Client: The target is a bacterial HigA family antidote protein, from a toxin-antitoxin module. My binder is a nanobody, numbered sequentially along its chain.

Target: MDDPITPGEVLLEEYLKPMGVSQNAMARAIGVAPGVINEIVCDRRSITLVLSIRFGAFFGQSDDFWHGLQVECDFRKLAREKKRLTDSIRPASTLGRIKDTS

Starting nanobody: QVKLQESGGGLVQPGESLTLSCAVSVRLDDLVRVGWYRQAPGKQREMVASIIARRFLRYLDSVKGRFTVSRDNTKNTVKLQMNSLKPEDTAIYYCNAERIYNGQLNGYWGQGTQVTVSS

The predicted pose of the binder on its target:
């Protein structure tokens, strides 16, 4: 119950099952290879922007809906590793001012 | 089937706050997505804030940190707290919801409420 919900879990449990749409039917409808939807459902494949556009067209949602969900879930997964990823990183403020030339 | 009624719009000065409310005619837990869109004159309607699967919050980049979307299950309403309002936030704000019922995904819209931030 404490693990972050994945985009694949949302897709399966909140959309496909209540709609009565199989994973294979969705794959055919959006023009992706067999098994792509299952890989997303099983959290073995991330929802890219291209997939998000296809999902949005399928469900009648914005192009970035599913990709945004993927990004949010990715941040939640990495929250447990944040200390390890950042322990040795010094903030820019400790090195002097960094100029923004862009 | 699903009726959405917005309220709380009005005229305010820059920097002020408003709270929009959306009364929903079905249980909030029956909605897979609920949120707020806005449309300024001559522009396309854009997502402002969404609650997805009762738990994921998404915001338009330009309103992050200023706007907060939330649910009030006691009053069966969805709220948008809008702080630090700017003239560019002037728009008609629409409540929007999606529900899956009898195997069909359906979208619903309210009538909209005007928010005007004077310059």
């Amino acid at each position: 119950m404490d693990d972050p919900i994945t985009p694949g879990e949302v897709l399966l449990e909140e959309y496909l099952k209540p709609m009565g749409v199989s994973q294979n039917a969705m794959a055919r409808a959006i023009g992706v290879a067999p098994g792509v939807i299952n890989e997303i459902v099983c959290d073995r494949r991330s929802i890219t922007l291209v997939l998000s556009i296809r999902f949005g067209a399928f469900f009648g949602q914005s192009d970035d809906f599913w990709h945004g969900l993927q990004v949010e879930c990715d941040f939640r997964k990495l929250a447990r590793e944040k200390k390890r990823l950042t322990d040795s990183i010094r903030p820019a403020s400790t090195l002097g001012r960094i100029k923004d030339t862009s | 089937q699903v009726k959405l009624q917005e309220s709380g719009g009005g005229l305010v000065q820059p920097g002020e706050s408003l709270t929009l409310s959306c009364a929903v005619s079905v249980r909030l837990d029956d909605l897979v997505r609920v949120g707020w869109y806005r449309q300024a004159p001559g522009k396309q309607r854009e997502m402002v804030a969404s609650i997805i699967a009762r738990r994921f919050l998404r915001y338009l980049d330009s309103v992050k940190g200023r706007f907060t979307v939330s649910r009030d299950n006691t009053k069966n309403t969805v709220k948008l707290q809008m702080n630090s309002l700017k003239p560019e936030d002037t728009a008609i704000y629409y409540c929007n919801a999606e529900r899956i019922y009898n195997g069909q995904l359906n979208g619903y819209w309210g009538q909209g409420t005007q928010v005007t931030v004077s310059s």

What is the site like?

Consultant: It is mostly helical, with adjoining loops. Every structure and outcome here reflects a prediction of the interface, and none is a laboratory measurement.

Client: The first round is I52V/R58I, in CDR2. What happens?

Consultant: Ile52 and Arg58 have no assignable contacts, since the starting pose is uncertain. The variant is a much better predicted binder and becomes the parent. Val52 meets target Phe65, and Ile58 meets Phe65 and Leu69. This greasy patch plausibly prefers hydrocarbon to charge, though either swap could be responsible.

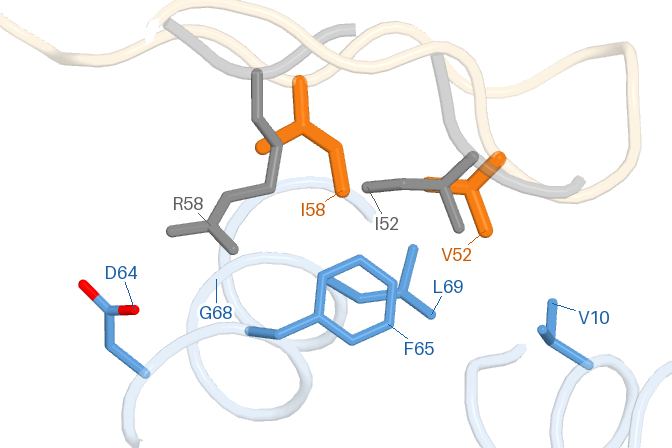
I52V/R58I near target Phe65 and Leu69, with old side chains gray, new ones orange and target residues blue. Only one of the repeated predictions is pictured each time, with dashes for its possible hydrogen bonds; the text goes by what most predictions agree on, which may be fewer bonds.

Client: What about R55F/L57I?

Consultant: Arg55 rests against target Ile5, while Leu57 grazes target Glu72 and Arg76. The pair is predicted to bind far more weakly. No reliable pose remains, so the cause is unclear.

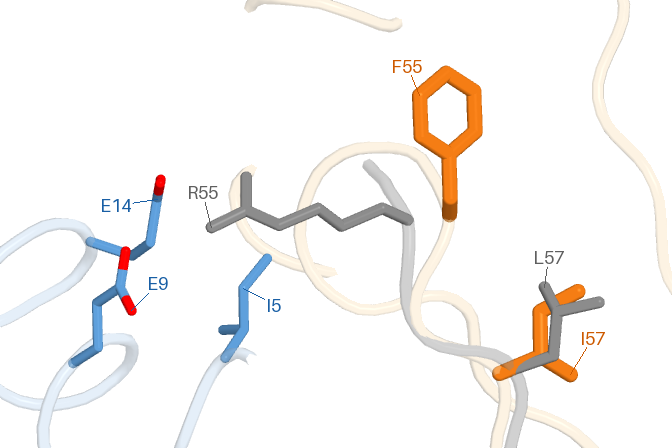
R55F/L57I overlaid on the parent's pose, near target Ile5 and Glu14.

Client: And F56Y/I58V?

Consultant: Phe56 nestles among target Ile5, Val10, Leu69, Cys73 and Arg76; Ile58 covers Phe65 and Leu69. This is a much poorer predicted binder. Tyr56 hydrogen-bonds to Ile5's backbone but leaves Cys73, and Val58 trades Phe65 for Gly68. The bond apparently cannot repay the lost packing.

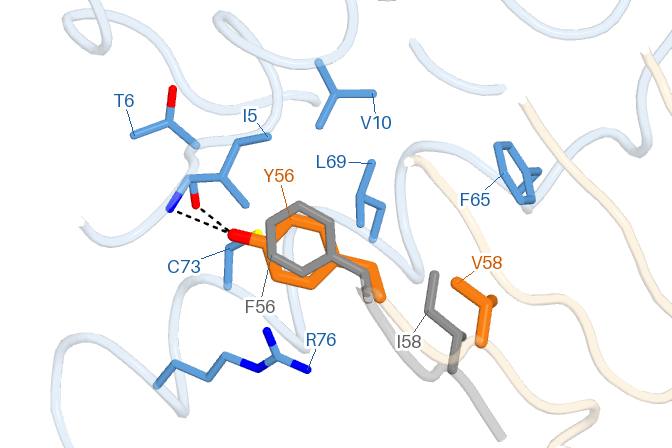
F56Y/I58V among target Ile5, Val10, Phe65 and Leu69.

Client: Suppose we take I58V/G103R?

Consultant: Ile58 lies on target Phe65 and Leu69, and CDR3's Gly103 brushes target Pro18 and Met19. These swaps are predicted to destabilize the complex greatly. Arg103 reaches Met19 and binder Val52 gains Leu69, but Val58 only skims Leu69. Valine may be too short.

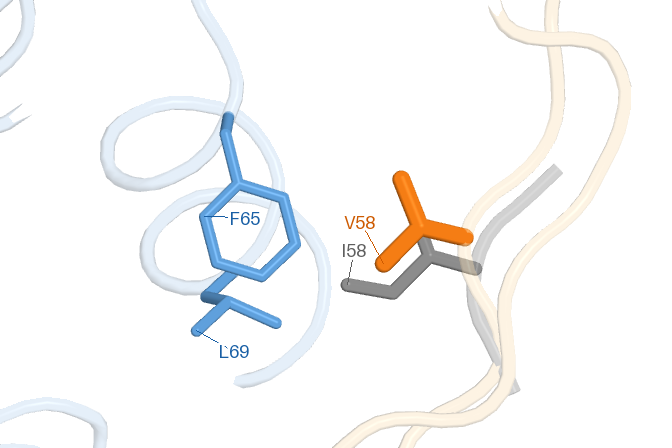
I58V beside target Phe65 and Leu69.

Client: How does G103A/L105F fare?

Consultant: Gly103 lightly touches target Pro18 and Met19, while Leu105 contacts target Tyr15, Met19 and Phe59. The result is a poorer predicted binder. Ala103 meets Met19 and Phe105 keeps leucine's partners, so contacts don't explain it. Perhaps the loop needs glycine's flexibility.

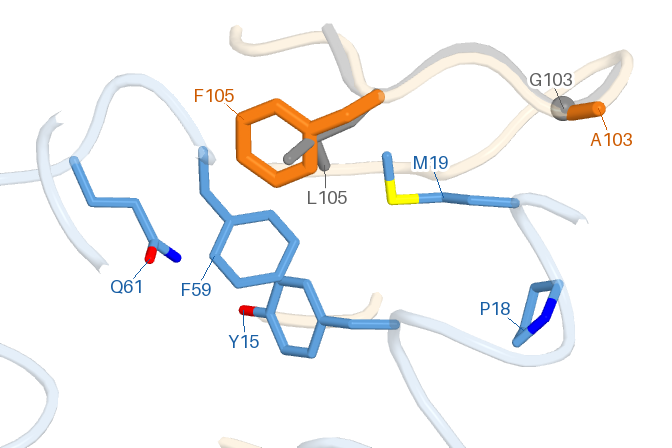
G103A/L105F near target Tyr15, Met19 and Phe59.

Client: Next is I58F/L105M.

Consultant: Ile58 sits against target Phe65 and Leu69, and Leu105 against Tyr15, Met19 and Phe59. The variant is predicted to bind much more weakly. Phe58 leaves Phe65 for Gly68, and Met105 loses Met19. Binder Ala53 gains target Val10, but binder Glu98 loses hydrogen bonds to target Tyr15 and Gln61, suggesting a shifted interface.

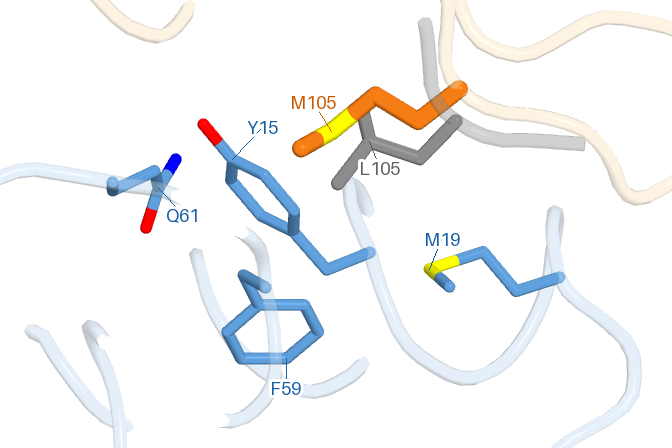
L105M beside target Tyr15, Met19 and Phe59.

Client: What does R33Q/L105F do?

Consultant: CDR1's Arg33 touches target Phe65, and Leu105 touches Tyr15, Met19 and Phe59. Together the swaps are predicted to stabilize the complex, making this the parent. Both positions keep their partners. New hydrogen bonds join the binder's framework Tyr37 to target Ser62's backbone, and binder Arg55's backbone to target Arg76. Removing charge beside Phe65 may help, but neither swap is isolated.

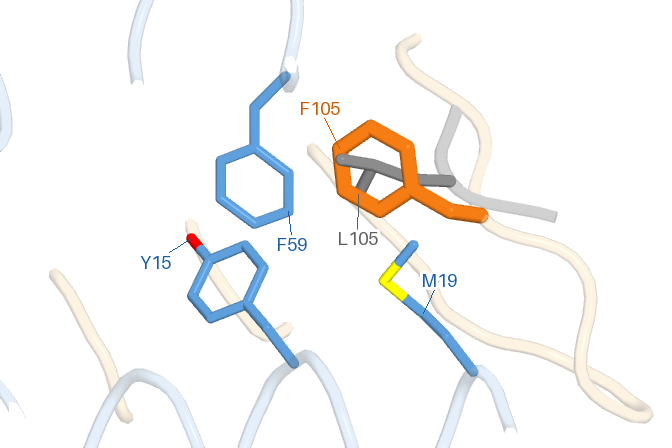
L105F against target Tyr15, Met19 and Phe59.

Client: Then V32I/I58V?

Consultant: Val32 contacts target Glu14 and Tyr15; Ile58 now spans Phe65, Gly68 and Leu69. That gives a far poorer predicted binder. Ile32 loses Glu14, and Val58 again loses Phe65, which probably takes isoleucine's extra reach.

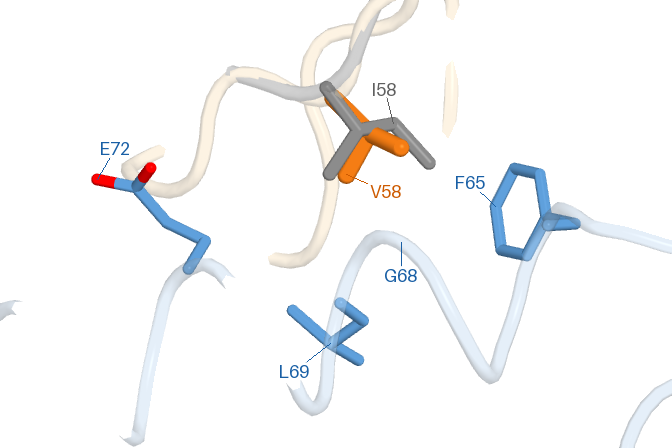
I58V near target Phe65, Gly68 and Leu69.

Client: What of I58L/I100L?

Consultant: Ile58 covers target Phe65, Gly68 and Leu69, while CDR3's Ile100 covers target Tyr15, Pro18 and Met19. The pair is predicted to destabilize the complex severely. Leu58 retains only Leu69 and Leu100 drops Tyr15, although binder Arg55 gains target Met1. These isomers are equally large, so branching likely matters.

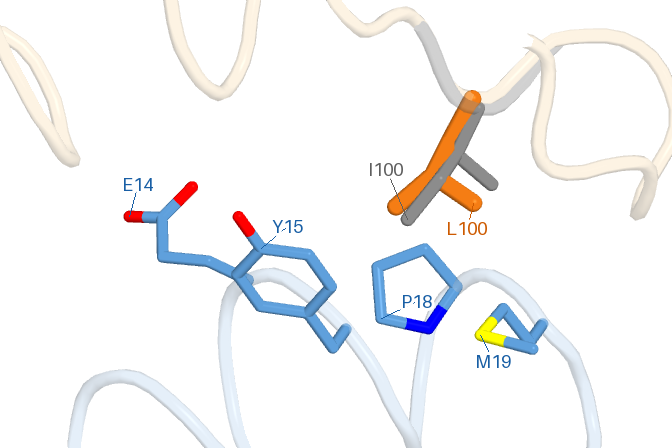
I100L near target Tyr15, Pro18 and Met19.

Client: And I100L/F105M?

Consultant: Both old residues touch target Tyr15 and Met19, with Ile100 also on Pro18 and Phe105 on Phe59. This variant is predicted to bind more weakly. Leu100 keeps only Pro18, Met105 loses Phe59, and binder Val32 leaves target Glu14. The hydrophobic cluster seems to loosen.

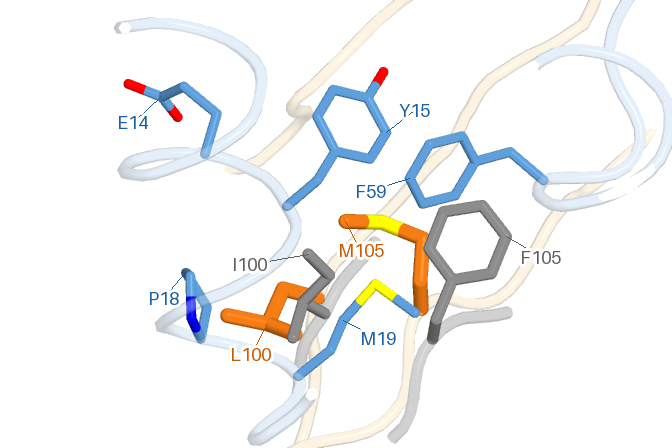
I100L/F105M among target Tyr15, Pro18, Met19 and Phe59.

Client: Consider F56N/I58D.

Consultant: Phe56 contacts target Val10, Leu69, Cys73 and Arg76, and Ile58 contacts Phe65, Gly68 and Leu69. We get a much poorer predicted binder, with no dependable pose. Polar groups probably pay heavily for shedding water against this greasy surface.

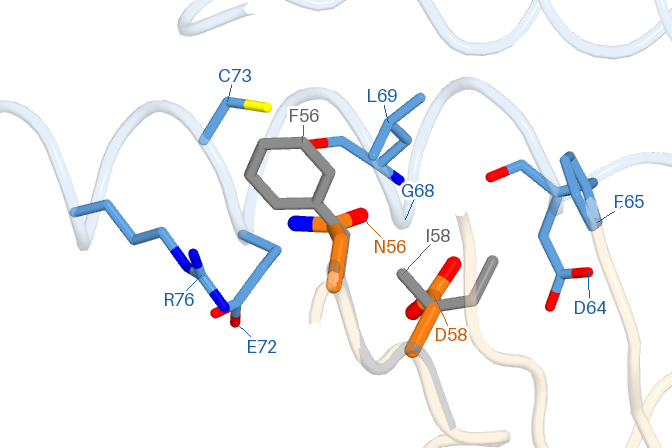
F56N/I58D overlaid on the parent's pose, near target Phe65, Leu69 and Cys73.

Client: How about F56L/G107Q?

Consultant: Phe56 sits among target Val10, Leu69, Cys73 and Arg76, while CDR3's Gly107 has no lasting partner. This one is predicted to bind more tightly and becomes the parent. Leu56 contacts target Ile5, Leu69 and Arg76, and binder Val52 gains Leu69. Gln107 lies against target Gly60, hydrogen-bonding to its backbone. The new anchor, the repacking or both may explain it.

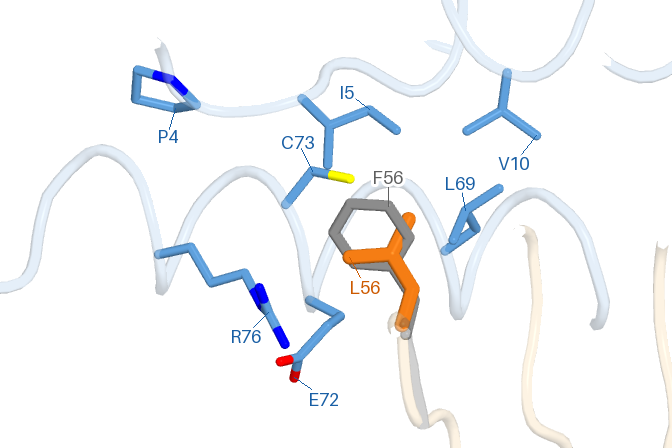
F56L among target Ile5, Leu69 and Arg76.

Client: What comes of L56E/F105M?

Consultant: Leu56 touches target Ile5, Leu69 and Arg76; Phe105 touches Tyr15, Met19 and Phe59. The swaps are predicted to destabilize the complex strongly, leaving its pose unresolved. Despite nearby Arg76, glutamate probably suits the hydrophobic surroundings badly, and methionine may add to the cost.

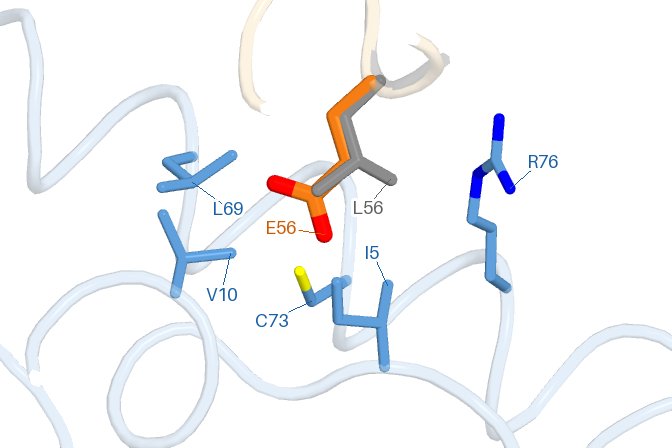
L56E overlaid on the parent's pose, near target Ile5, Leu69 and Arg76.

Client: And E98L/F105N, both in CDR3?

Consultant: Glu98 hydrogen-bonds to target Tyr15 and Gln61, while Phe105 rests on Tyr15, Met19 and Phe59. This is a far poorer predicted binder. Leu98 touches Tyr15 without those bonds, and Asn105 exchanges its packing for a bond to Phe59's backbone. Binder Gln33 bonds to Gln61, but Val52 leaves target Leu69. Polar and greasy roles here appear not to be interchangeable.

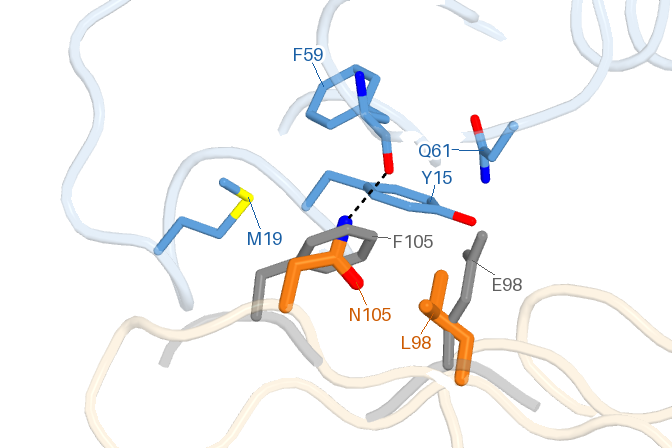
E98L/F105N near target Tyr15, Phe59 and Gln61.

Client: Now S50K/R54Y, in CDR2?

Consultant: Ser50 grazes target Phe65, and Arg54 forms a salt bridge with target Glu14. The variant is predicted to bind much more weakly and cannot be reliably placed. Tyrosine cannot supply the charge pair, and lysine may crowd Phe65.

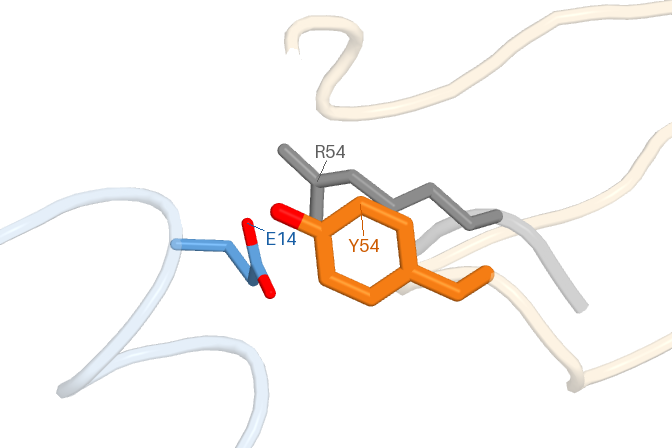
R54Y beside target Glu14.

Client: What happens with L57Y/I100F?

Consultant: Leu57 skims target Glu72; Ile100 contacts Tyr15, Pro18 and Met19. A much poorer predicted binder results. Tyr57 only brushes Glu72 and Arg76, Phe100 loses Tyr15, and binder Val32 loses target Glu14. Like leucine, the ring seems to miss isoleucine's fit.

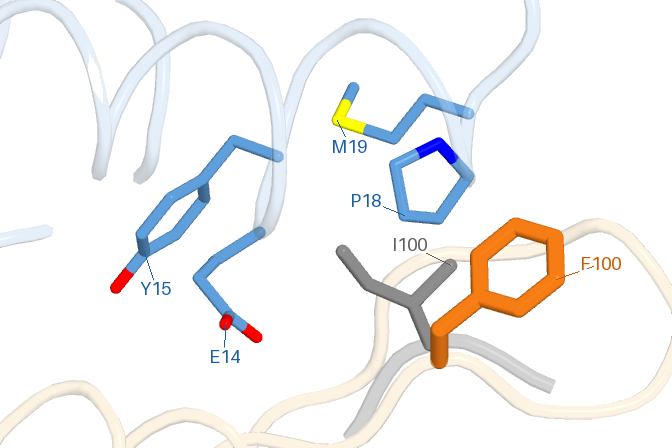
I100F near target Tyr15, Pro18 and Met19.

Client: And S50L/I58L?

Consultant: Ser50 is at the edge of target Phe65, while Ile58 covers Phe65 and Leu69. The pair is predicted to destabilize the complex. Leu50 meets Phe65, and Leu58 keeps both partners, adding target Glu72. Yet binder Val32 loses Glu14, Val52 loses Leu69, and Arg55's backbone bond to Arg76 breaks. Added bulk may displace the binder.

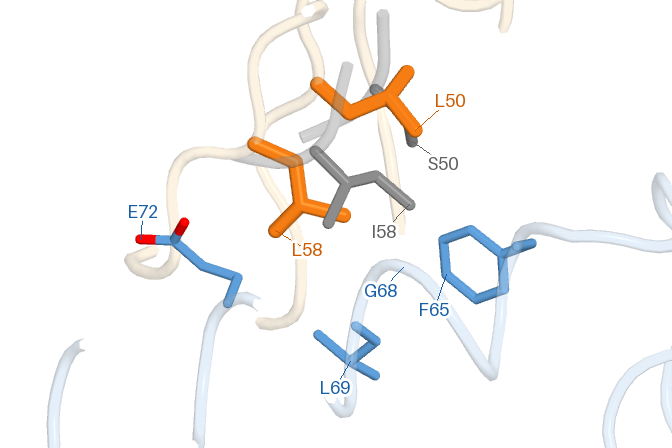
S50L/I58L near target Phe65, Leu69 and Glu72.

Client: What about S50D/R55P?

Consultant: Ser50 brushes target Phe65; Arg55 touches target Ile5 and bonds to Arg76 through its backbone. This variant is predicted to bind far more weakly, without a trustworthy pose. Proline could distort CDR2, and aspartate puts charge beside an aromatic ring.

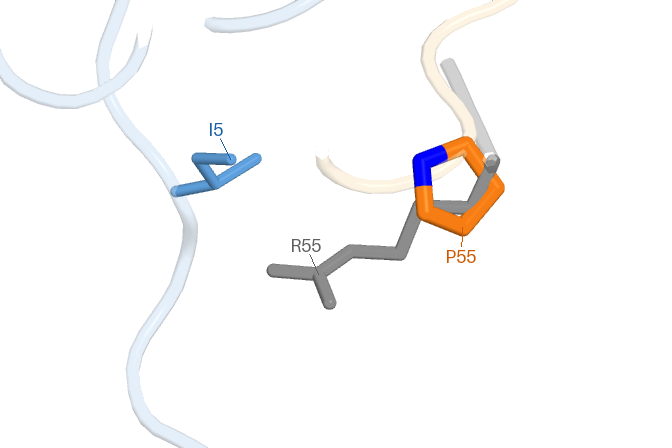
R55P overlaid on the parent's pose, near target Ile5.

Client: Which design is best overall?

Consultant: The parent carrying R33Q/I52V/F56L/R58I/L105F/G107Q is a much better predicted binder than the start, with a confidently modelled interface.

Final nanobody: QVKLQESGGGLVQPGESLTLSCAVSVRLDDLVQVGWYRQAPGKQREMVASIVARRLLIYLDSVKGRFTVSRDNTKNTVKLQMNSLKPEDTAIYYCNAERIYNGQFNQYWGQGTQVTVSS

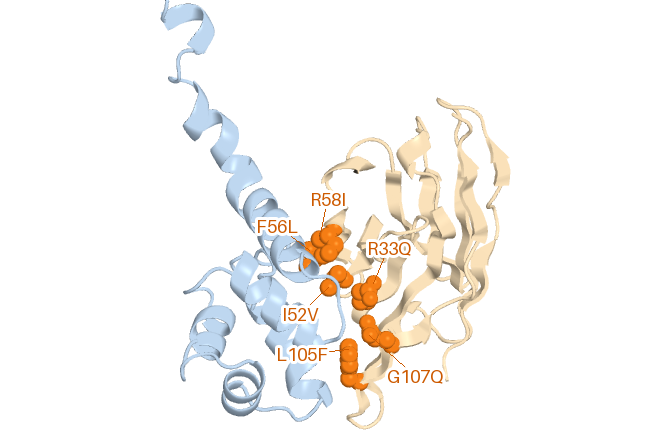
The final complex, with the target pale blue, the binder pale orange and changed side chains as orange spheres.

Client: So what does this target want?

Consultant: The predictions favor hydrophobic patches filled with closely fitting shapes. In CDR2, that means Val52 and Ile58 on target Phe65 and Leu69, with Leu56 between target Ile5, Leu69 and Arg76. In CDR3, it means Ile100 and Phe105 around target Tyr15 and Met19.

They also favor polar anchors: binder Arg54 to target Glu14, Glu98 to Tyr15 and Gln61, Gln107 to Gly60's backbone, and Tyr37 to Ser62's backbone. Binder Val32, Gln33 and Arg55 complete the fit.

They disfavor polar side chains at binder positions 56, 58 and 105, bulk or charge at 50, and replacing Arg55, Gly103 or either interface isoleucine, even conservatively. Because the swaps come in pairs, each single-position preference remains an inference.